The starting design, a helical minibinder of 94 residues, could not be placed with confidence on its target, a gamma-glutamylcyclotransferase AIG2-like domain-containing protein from Polyangiaceae. Every structure and binding effect described here was predicted by computation, not measured.

Target sequence: MTTHEMVLFVYDNLMKGEEQHEWLATARPLGEATTTPEYALVDLGTTGALVQGGLVAVTGELYAIAPAALAALDVHRGHPILHRRAPIRLAGGQEAQAYLLSMEQAAGCRRVREGDWRKRRGAPGAVRARDNSPLVSWAKRRFDPPPR

Starting binder sequence: SMLEIIADSIANGLGSAIYEKNASAEDYAEYFDALEEVAKLHGYEEFISVIRKAKKLAIEAKEDPELREQLKKEAKKILKELLKAYEELKEREQ

Folding the sequences together gives this model.
Amino acid sequence: MTTHEMVLFVYDNLMKGEEQHEWLATARPLGEATTTPEYALVDLGTTGALVQGGLVAVTGELYAIAPAALAALDVHRGHPILHRRAPIRLAGGQEAQAYLLSMEQAAGCRRVREGDWRKRRGAPGAVRARDNSPLVSWAKRRFDPPPR
Amino acid sequence: SMLEIIADSIANGLGSAIYEKNASAEDYAEYFDALEEVAKLHGYEEFISVIRKAKKLAIEAKEDPELREQLKKEAKKILKELLKAYEELKEREQ
């Protein structure tokens, strides 16, 4: 257990039964956990984000994850420029790694008031962009303007 | 798929470097280095030169904010290269 495994707290579509859980296929589940009430959970559409500096205890799951799997997940989540993976405080007094957004990045995002992704309500404010990946959509707006 | 994730990550990192102020040059270097390693692990060689160009541009954008307008033009060239590399890799995976 003292190898290079890290403890990762996940709180959105990475949780068991959620759309992106397969990213944790090689990780060892350590059970459910809750943060201290110093955070917020926001809904970005298909993913969520954890924000430090709120007043919510966020519910999630813990995983022991090997460096290679964590590196791939870092790419997927855009660490450290889009999300930043950093230590967070759990209610039991432990620390775990979690992906965070800053308060500035999260400004205007829809909040999951319960602090539990599984209890989020309504359609998220997210655009359904599966037909246009962010690359194609971003490039079209910036570098390939619409036909006249 | 990992192909689309890496391509999206390159584009988002490049755009973020030019339009946002939320990370340091060192953060962008770490980000693009990680992307390069994952691309190598998947055999996506066509992405490697694009990633290295994006890394260099992102570092320049953060160290010299005055160059931002000049670097937007270079970013457009890099994004065209990214789209070309993506299409080549996508065809190969069919």

Each variant was made from, and compared with, the best binder at that point, called the reference.

## Variant 1: positions 28 and 35

Tyrosine 28 and leucine 35, both in binder helix 2, were each changed to phenylalanine. Neither had assignable contacts. The pair was flagged for a predicted loss of affinity and dropped. The binder's placement remained uncertain, so no contact could explain the loss.

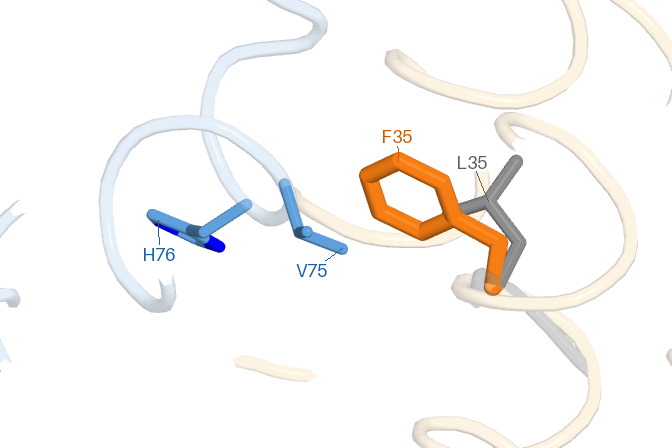
Leucine 35 to phenylalanine near target Val75 and His76, with the old binder laid onto the new pose (old side chain gray, new one orange, target residues blue). Throughout, dashed lines are the polar contacts of just the one model drawn; the text goes by what most predictions agree on, which may be fewer bonds.

## Variant 2: position 31

Tyrosine 31 in helix 2, also without a defined partner, was changed to histidine. This form was predicted to grip the target less tightly and was discarded. It too lacked a reliable pose, leaving the cause unknown.

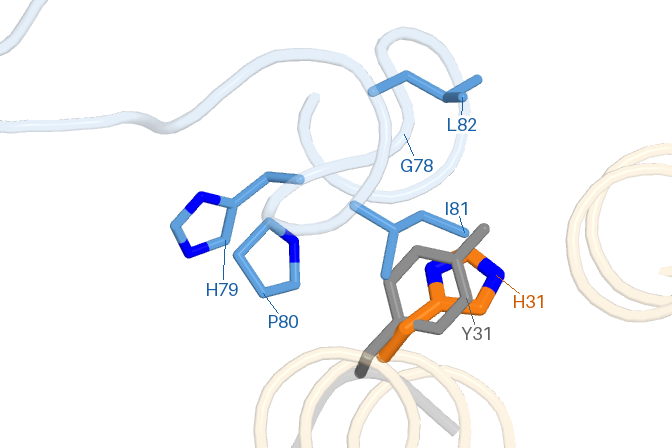
Tyrosine 31 to histidine, with target Gly78, His79, Pro80, Ile81 and Leu82.

## Variant 3: position 9

Serine 9 in helix 1, whose contacts were undefined, was changed to proline. Predicted binding deteriorated, and the starting design remained the reference. No dependable pose emerged, but proline lacks the backbone hydrogen-bond donor that a helix uses and may have disturbed helix 1.

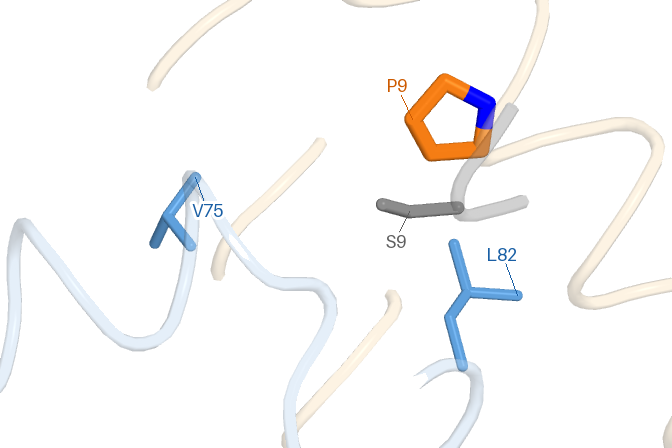
Serine 9 to proline, with target Val75 and Leu82.

## Variant 4: position 12

Asparagine 12 in helix 1, likewise without assignable contacts, was changed to phenylalanine. Computed binding went up, and this variant became the reference. The binder now took a defined pose, with Phe12 against target Ile81 and Leu82. An aromatic ring probably suited these hydrophobic loop residues better than a polar amide, giving the binder an anchor.

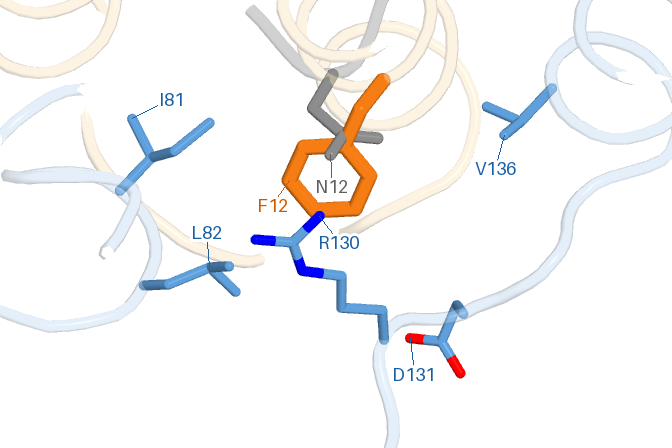
Asparagine 12 to phenylalanine, with target Ile81, Leu82, Arg130, Asp131 and Val136.

## Variant 5: positions 19 and 83

Tyrosine 19 to methionine in helix 1 was combined with leucine 83 to valine in helix 4. Tyr19 had rested on target Ser133, Pro134 and Leu135, and Leu83 on target Arg142 and Phe143. The pair registered as roughly neutral for predicted affinity and was not kept.

Neither new residue held a consistent contact, and binder Asn22 lost its hydrogen bond to the backbone of target Ile81. The contacts did not explain why these losses cost so little.

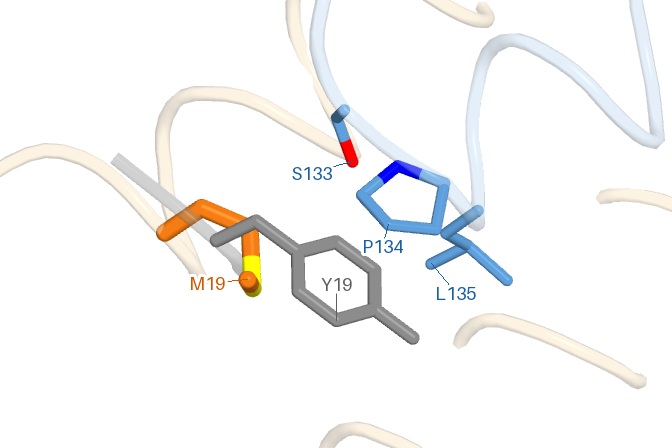
Tyrosine 19 to methionine, with target Ser133, Pro134 and Leu135.

## Variant 6: positions 15 and 79

Glycine 15 to tyrosine in helix 1 accompanied leucine 79 to glutamate in helix 4. Gly15 had grazed target Ser133 and Val136, while Leu79 had lain against target Leu135 and Trp138. The resulting binder was predicted to hold the target more tightly, and both substitutions were carried forward.

In a shifted pose, Glu79 formed a salt bridge with target Arg142. Tyr15 only brushed target Trp138, against which binder Ala11 now packed. The charge pairing may have helped, although neither substitution was tested alone.

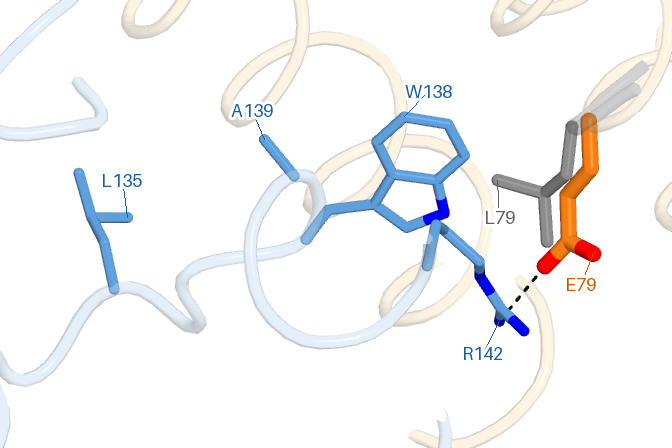
Leucine 79 to glutamate, with target Leu135, Trp138, Ala139 and Arg142.

## Variant 7: positions 12 and 27

Phenylalanine 12 was changed to tyrosine, and aspartate 27 in helix 2 to asparagine. Phe12 had contacted target Ile81, Leu82 and Leu135, while Asp27 had lain against target Pro80 and formed a salt bridge with target Arg84. Modelled binding deteriorated, so the reference stood.

The binder moved, bringing its Ala7 and Leu83 onto target Trp138. Tyr12 retained only target Ile81, and Asn27 lost the salt bridge and merely skimmed target Pro80 and Ile81. Adding a hydroxyl at a hydrophobic patch, removing the charge opposite an arginine, or both could have been responsible.

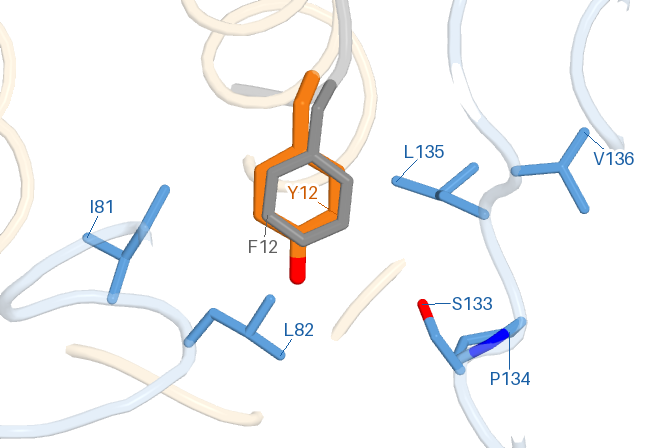
Phenylalanine 12 to tyrosine, with target Ile81, Leu82 and Ser133 through Val136.

## Variant 8: positions 20 and 85

Glutamate 20 to valine, in the loop after helix 1, was paired with alanine 85 to threonine in helix 4. Neither original residue had a lasting target contact. Predicted binding rose, and the variant became the reference.

Val20 settled against target Pro134 and Leu135, whereas Thr85 found no stable partner. As the pose shifted, binder Leu41 reached target Ala68 and binder Ala11 left target Trp138. Valine plausibly matched the nonpolar surface better than glutamate, but its effect could not be separated from that of Thr85.

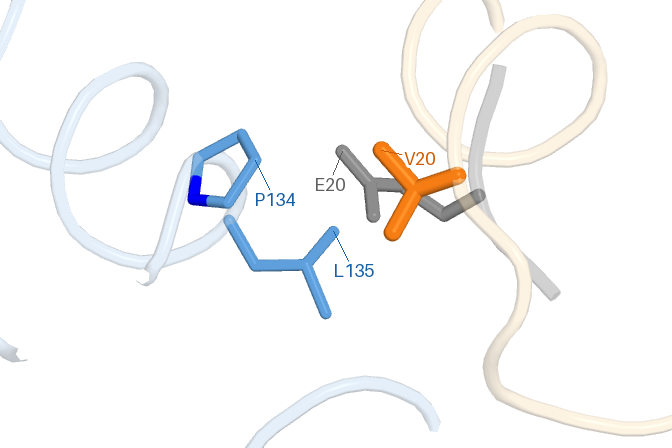
Glutamate 20 to valine near target Pro134 and Leu135, with the old binder superposed on the new pose.

## Variant 9: positions 8 and 42

Aspartate 8 in helix 1 was changed to alanine, and histidine 42 in helix 2 to isoleucine. Asp8 had lightly touched target Arg142 and Phe143, as His42 had target Ala72. The prediction flagged a large loss of affinity, and both substitutions were dropped.

Ala8 grazed target Leu135, Val136 and Ala139, Ile42 had no persistent contact, and binder Tyr31 gained target Pro80. A lost attraction between Asp8 and the target arginine may have contributed, but such marginal contacts did not explain the size of the effect.

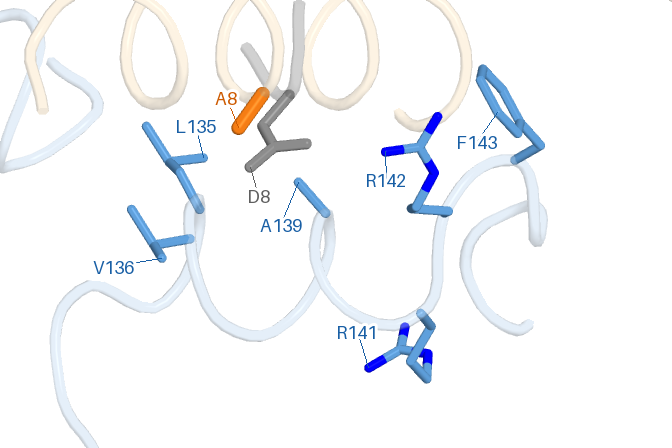
Aspartate 8 to alanine, with target Leu135, Val136, Ala139, Arg141, Arg142 and Phe143.

## Variant 10: positions 42 and 82

Histidine 42 to lysine was combined with leucine 82 to glutamine in binder helix 4. His42 had just reached target Ala72, and the binder's Leu82 had rested on target Phe143. This form was predicted to grip far less tightly and was discarded.

Neither replacement engaged the target steadily, the pose moved, and binder Asn22 lost its hydrogen bond to target Ile81. Polar glutamine may have cost a useful hydrophobic contact. Alternatively, His42 may have mattered, since both variants replacing it fared much worse, though each carried a second substitution.

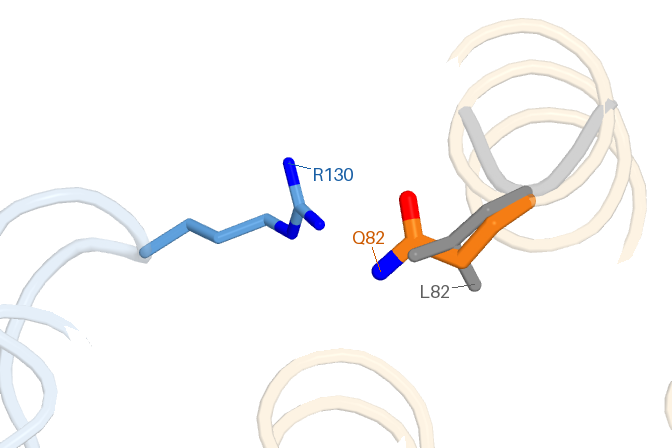
Binder leucine 82 to glutamine near target Arg130, with the old binder laid onto the new pose.

## Variant 11: position 5

Isoleucine 5 in helix 1, which lay against target Trp23, was changed to threonine. Predicted binding improved, and the substitution entered the reference. Thr5 packed against the same tryptophan, so the contacts offered no clear explanation. A smaller, more polar side chain that kept the branched shape may have suited a partly exposed site.

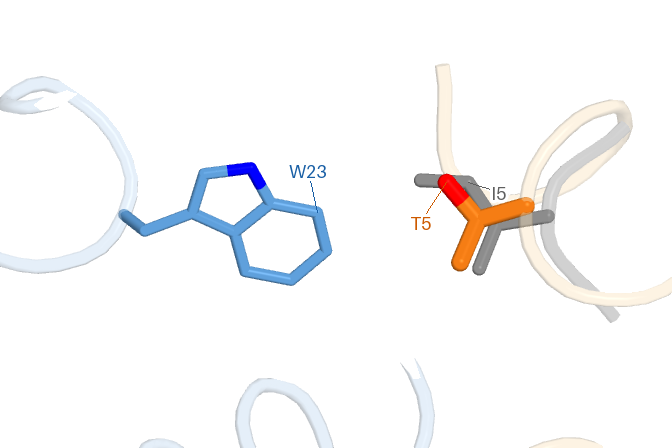
Isoleucine 5 to threonine, with target Trp23.

## Variant 12: position 31

Tyrosine 31 to histidine was tried again, now with Tyr31 lying against target Gly78 and Ile81. Computed binding went down, and tyrosine was retained. His31 kept the contact with target Ile81 but lost Gly78, suggesting that the smaller, more polar ring fitted this loop less well.

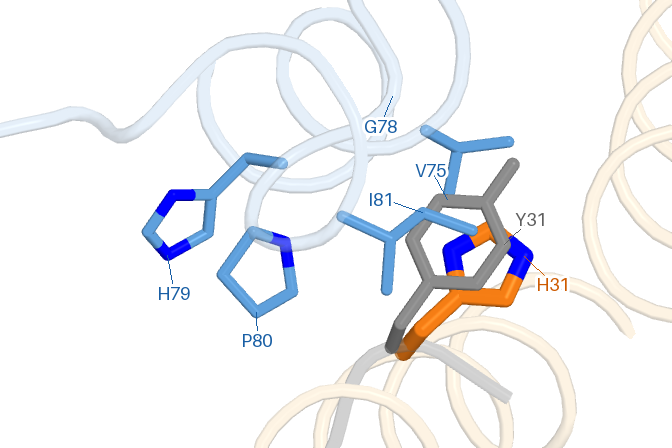
Tyrosine 31 to histidine, with target Val75 and Gly78 through Ile81.

## Variant 13: position 9

Serine 9, in glancing contact with target Val75, was changed to alanine. The prediction indicated little change in affinity, and the reference was kept. Ala9 touched the same valine just as lightly, while binder Met2 gained target Ala72 and binder Tyr31 gained target Pro80 without evident benefit. The position apparently accepted either small residue, in contrast to the earlier proline.

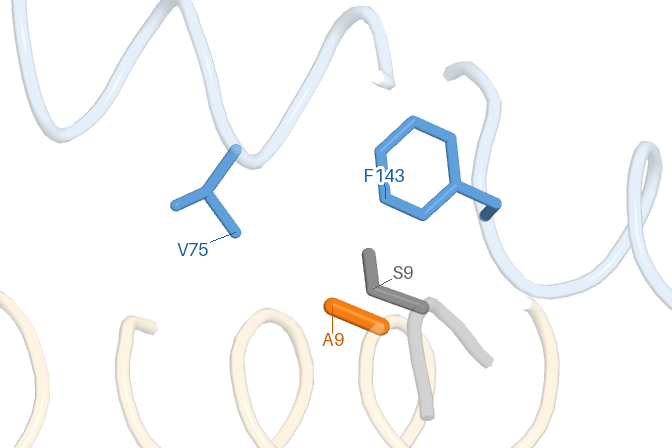
Serine 9 to alanine, with target Val75 and Phe143.

## Variant 14: position 70

Glutamine 70 in helix 4, which had no regular target partner, was changed to glutamate. The glutamate form was expected to grip about as tightly and was not adopted. Although the pose shifted, Glu70 also stayed clear of the target, probably leaving the added charge little to act on.

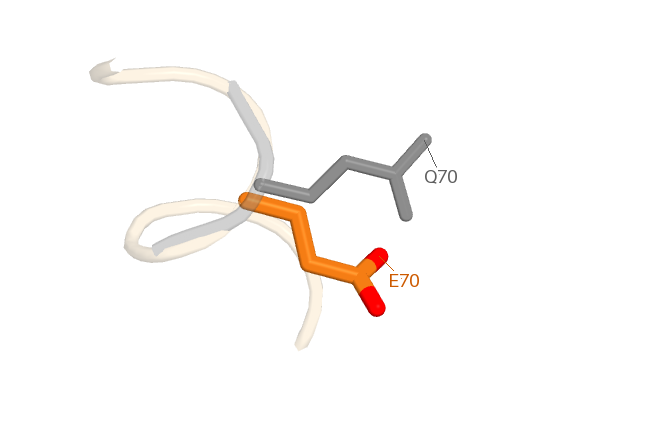
Glutamine 70 to glutamate, with the old binder superposed on the new pose and no target residue near enough to draw.

## Variant 15: positions 22 and 31

Asparagine 22 to glycine, in the loop before helix 2, accompanied tyrosine 31 to histidine. Asn22 had hydrogen-bonded to the backbone of target Ile81, and Tyr31 had contacted target Gly78 and Ile81. Modelled binding deteriorated, and neither substitution was kept.

Gly22 made no stable contact, and His31 retained only target Ile81. In the altered pose, binder Ser9 gained a hydrogen bond to the backbone of target Val75. Because histidine alone had already been unfavorable, the cost of removing Asn22 remained uncertain.

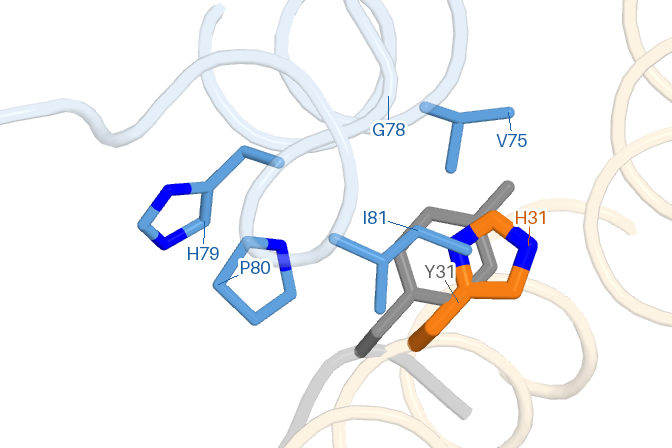
Tyrosine 31 to histidine in the double variant, with target Val75 and Gly78 through Ile81.

## Variant 16: position 31

Tyrosine 31, seated against target Gly78 and Ile81, was changed to tryptophan. Predicted binding fell sharply, and the reference was unchanged.

Trp31 spread across target Val75, Gly78, His79, Pro80 and Ile81, but binder Thr5 lost target Trp23. The bulkier ring may have gained local contact at the expense of fit elsewhere. Together with the histidine results, this suggested a site matched to the size and shape of tyrosine.

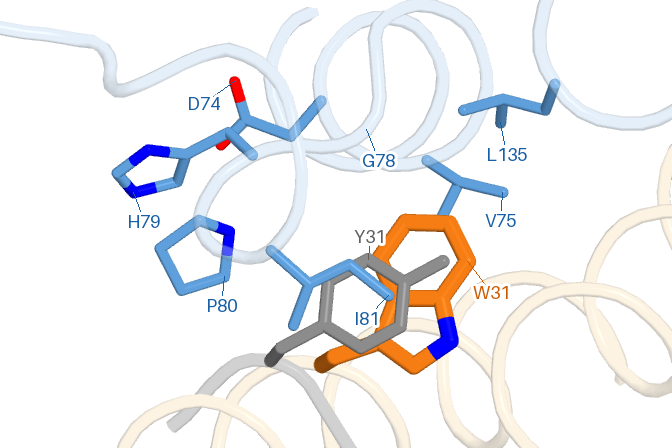
Tyrosine 31 to tryptophan, with target Asp74, Val75, Gly78 through Ile81, and Leu135.

## Final design

The best design was variant 11, with predicted binding far better than that of the start. It carried isoleucine 5 to threonine, asparagine 12 to phenylalanine, glycine 15 to tyrosine, glutamate 20 to valine, leucine 79 to glutamate and alanine 85 to threonine.

Final binder sequence: SMLETIADSIAFGLYSAIYVKNASAEDYAEYFDALEEVAKLHGYEEFISVIRKAKKLAIEAKEDPELREQLKKEAKKIEKELLKTYEELKEREQ

Its interface was modelled with confidence. Binder Val20 now lay against target Asn132, while Tyr15, Glu79 and Thr85 were not among the main contacts, so some interactions seen on adoption apparently did not persist.

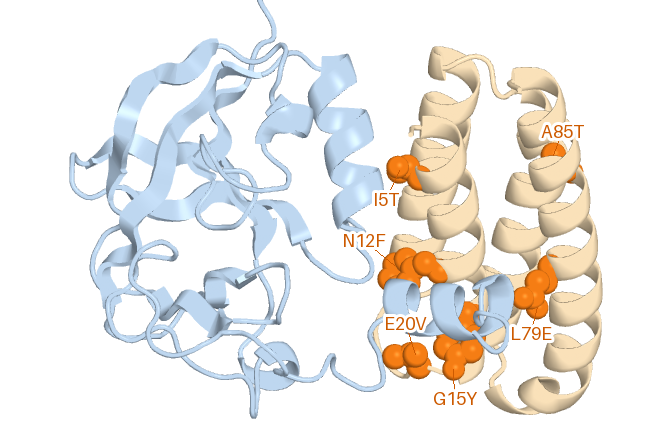
The final complex, with the target pale blue, the binder pale orange and the side chains that differ from the start as orange spheres.

## What the predictions favored

The predictions favored a binder built around the target loop from Gly78 to Leu82. Binder Phe12 covered target Ile81 and Leu82, and binder Ala23, Tyr28 and Tyr31 also gathered around that isoleucine, whose backbone hydrogen-bonded with binder Asn22. Binder Asp27 and Glu30 lay against target Pro80, with the negative charge at position 27 pairing with target Arg84. Mostly nonpolar side chains extended the interface: binder Leu35, Val38 and Leu41 met the target helix bearing Ala68, Ala71 and Val75, and binder Met2 and Thr5 met target Trp23.

The clearest preferences, each supported by single substitutions, were for a hydrophobic phenylalanine at binder position 12, threonine over isoleucine at 5, and tyrosine over either histidine or tryptophan at 31. Serine and alanine both served at 9, where proline was disfavored. Paired substitutions argued more tentatively against adding a hydroxyl at 12, neutralizing Asp27, placing phenylalanine at both 28 and 35, or replacing the binder's Asp8, His42 or Leu82. Extra contact alone did not ensure better predicted binding.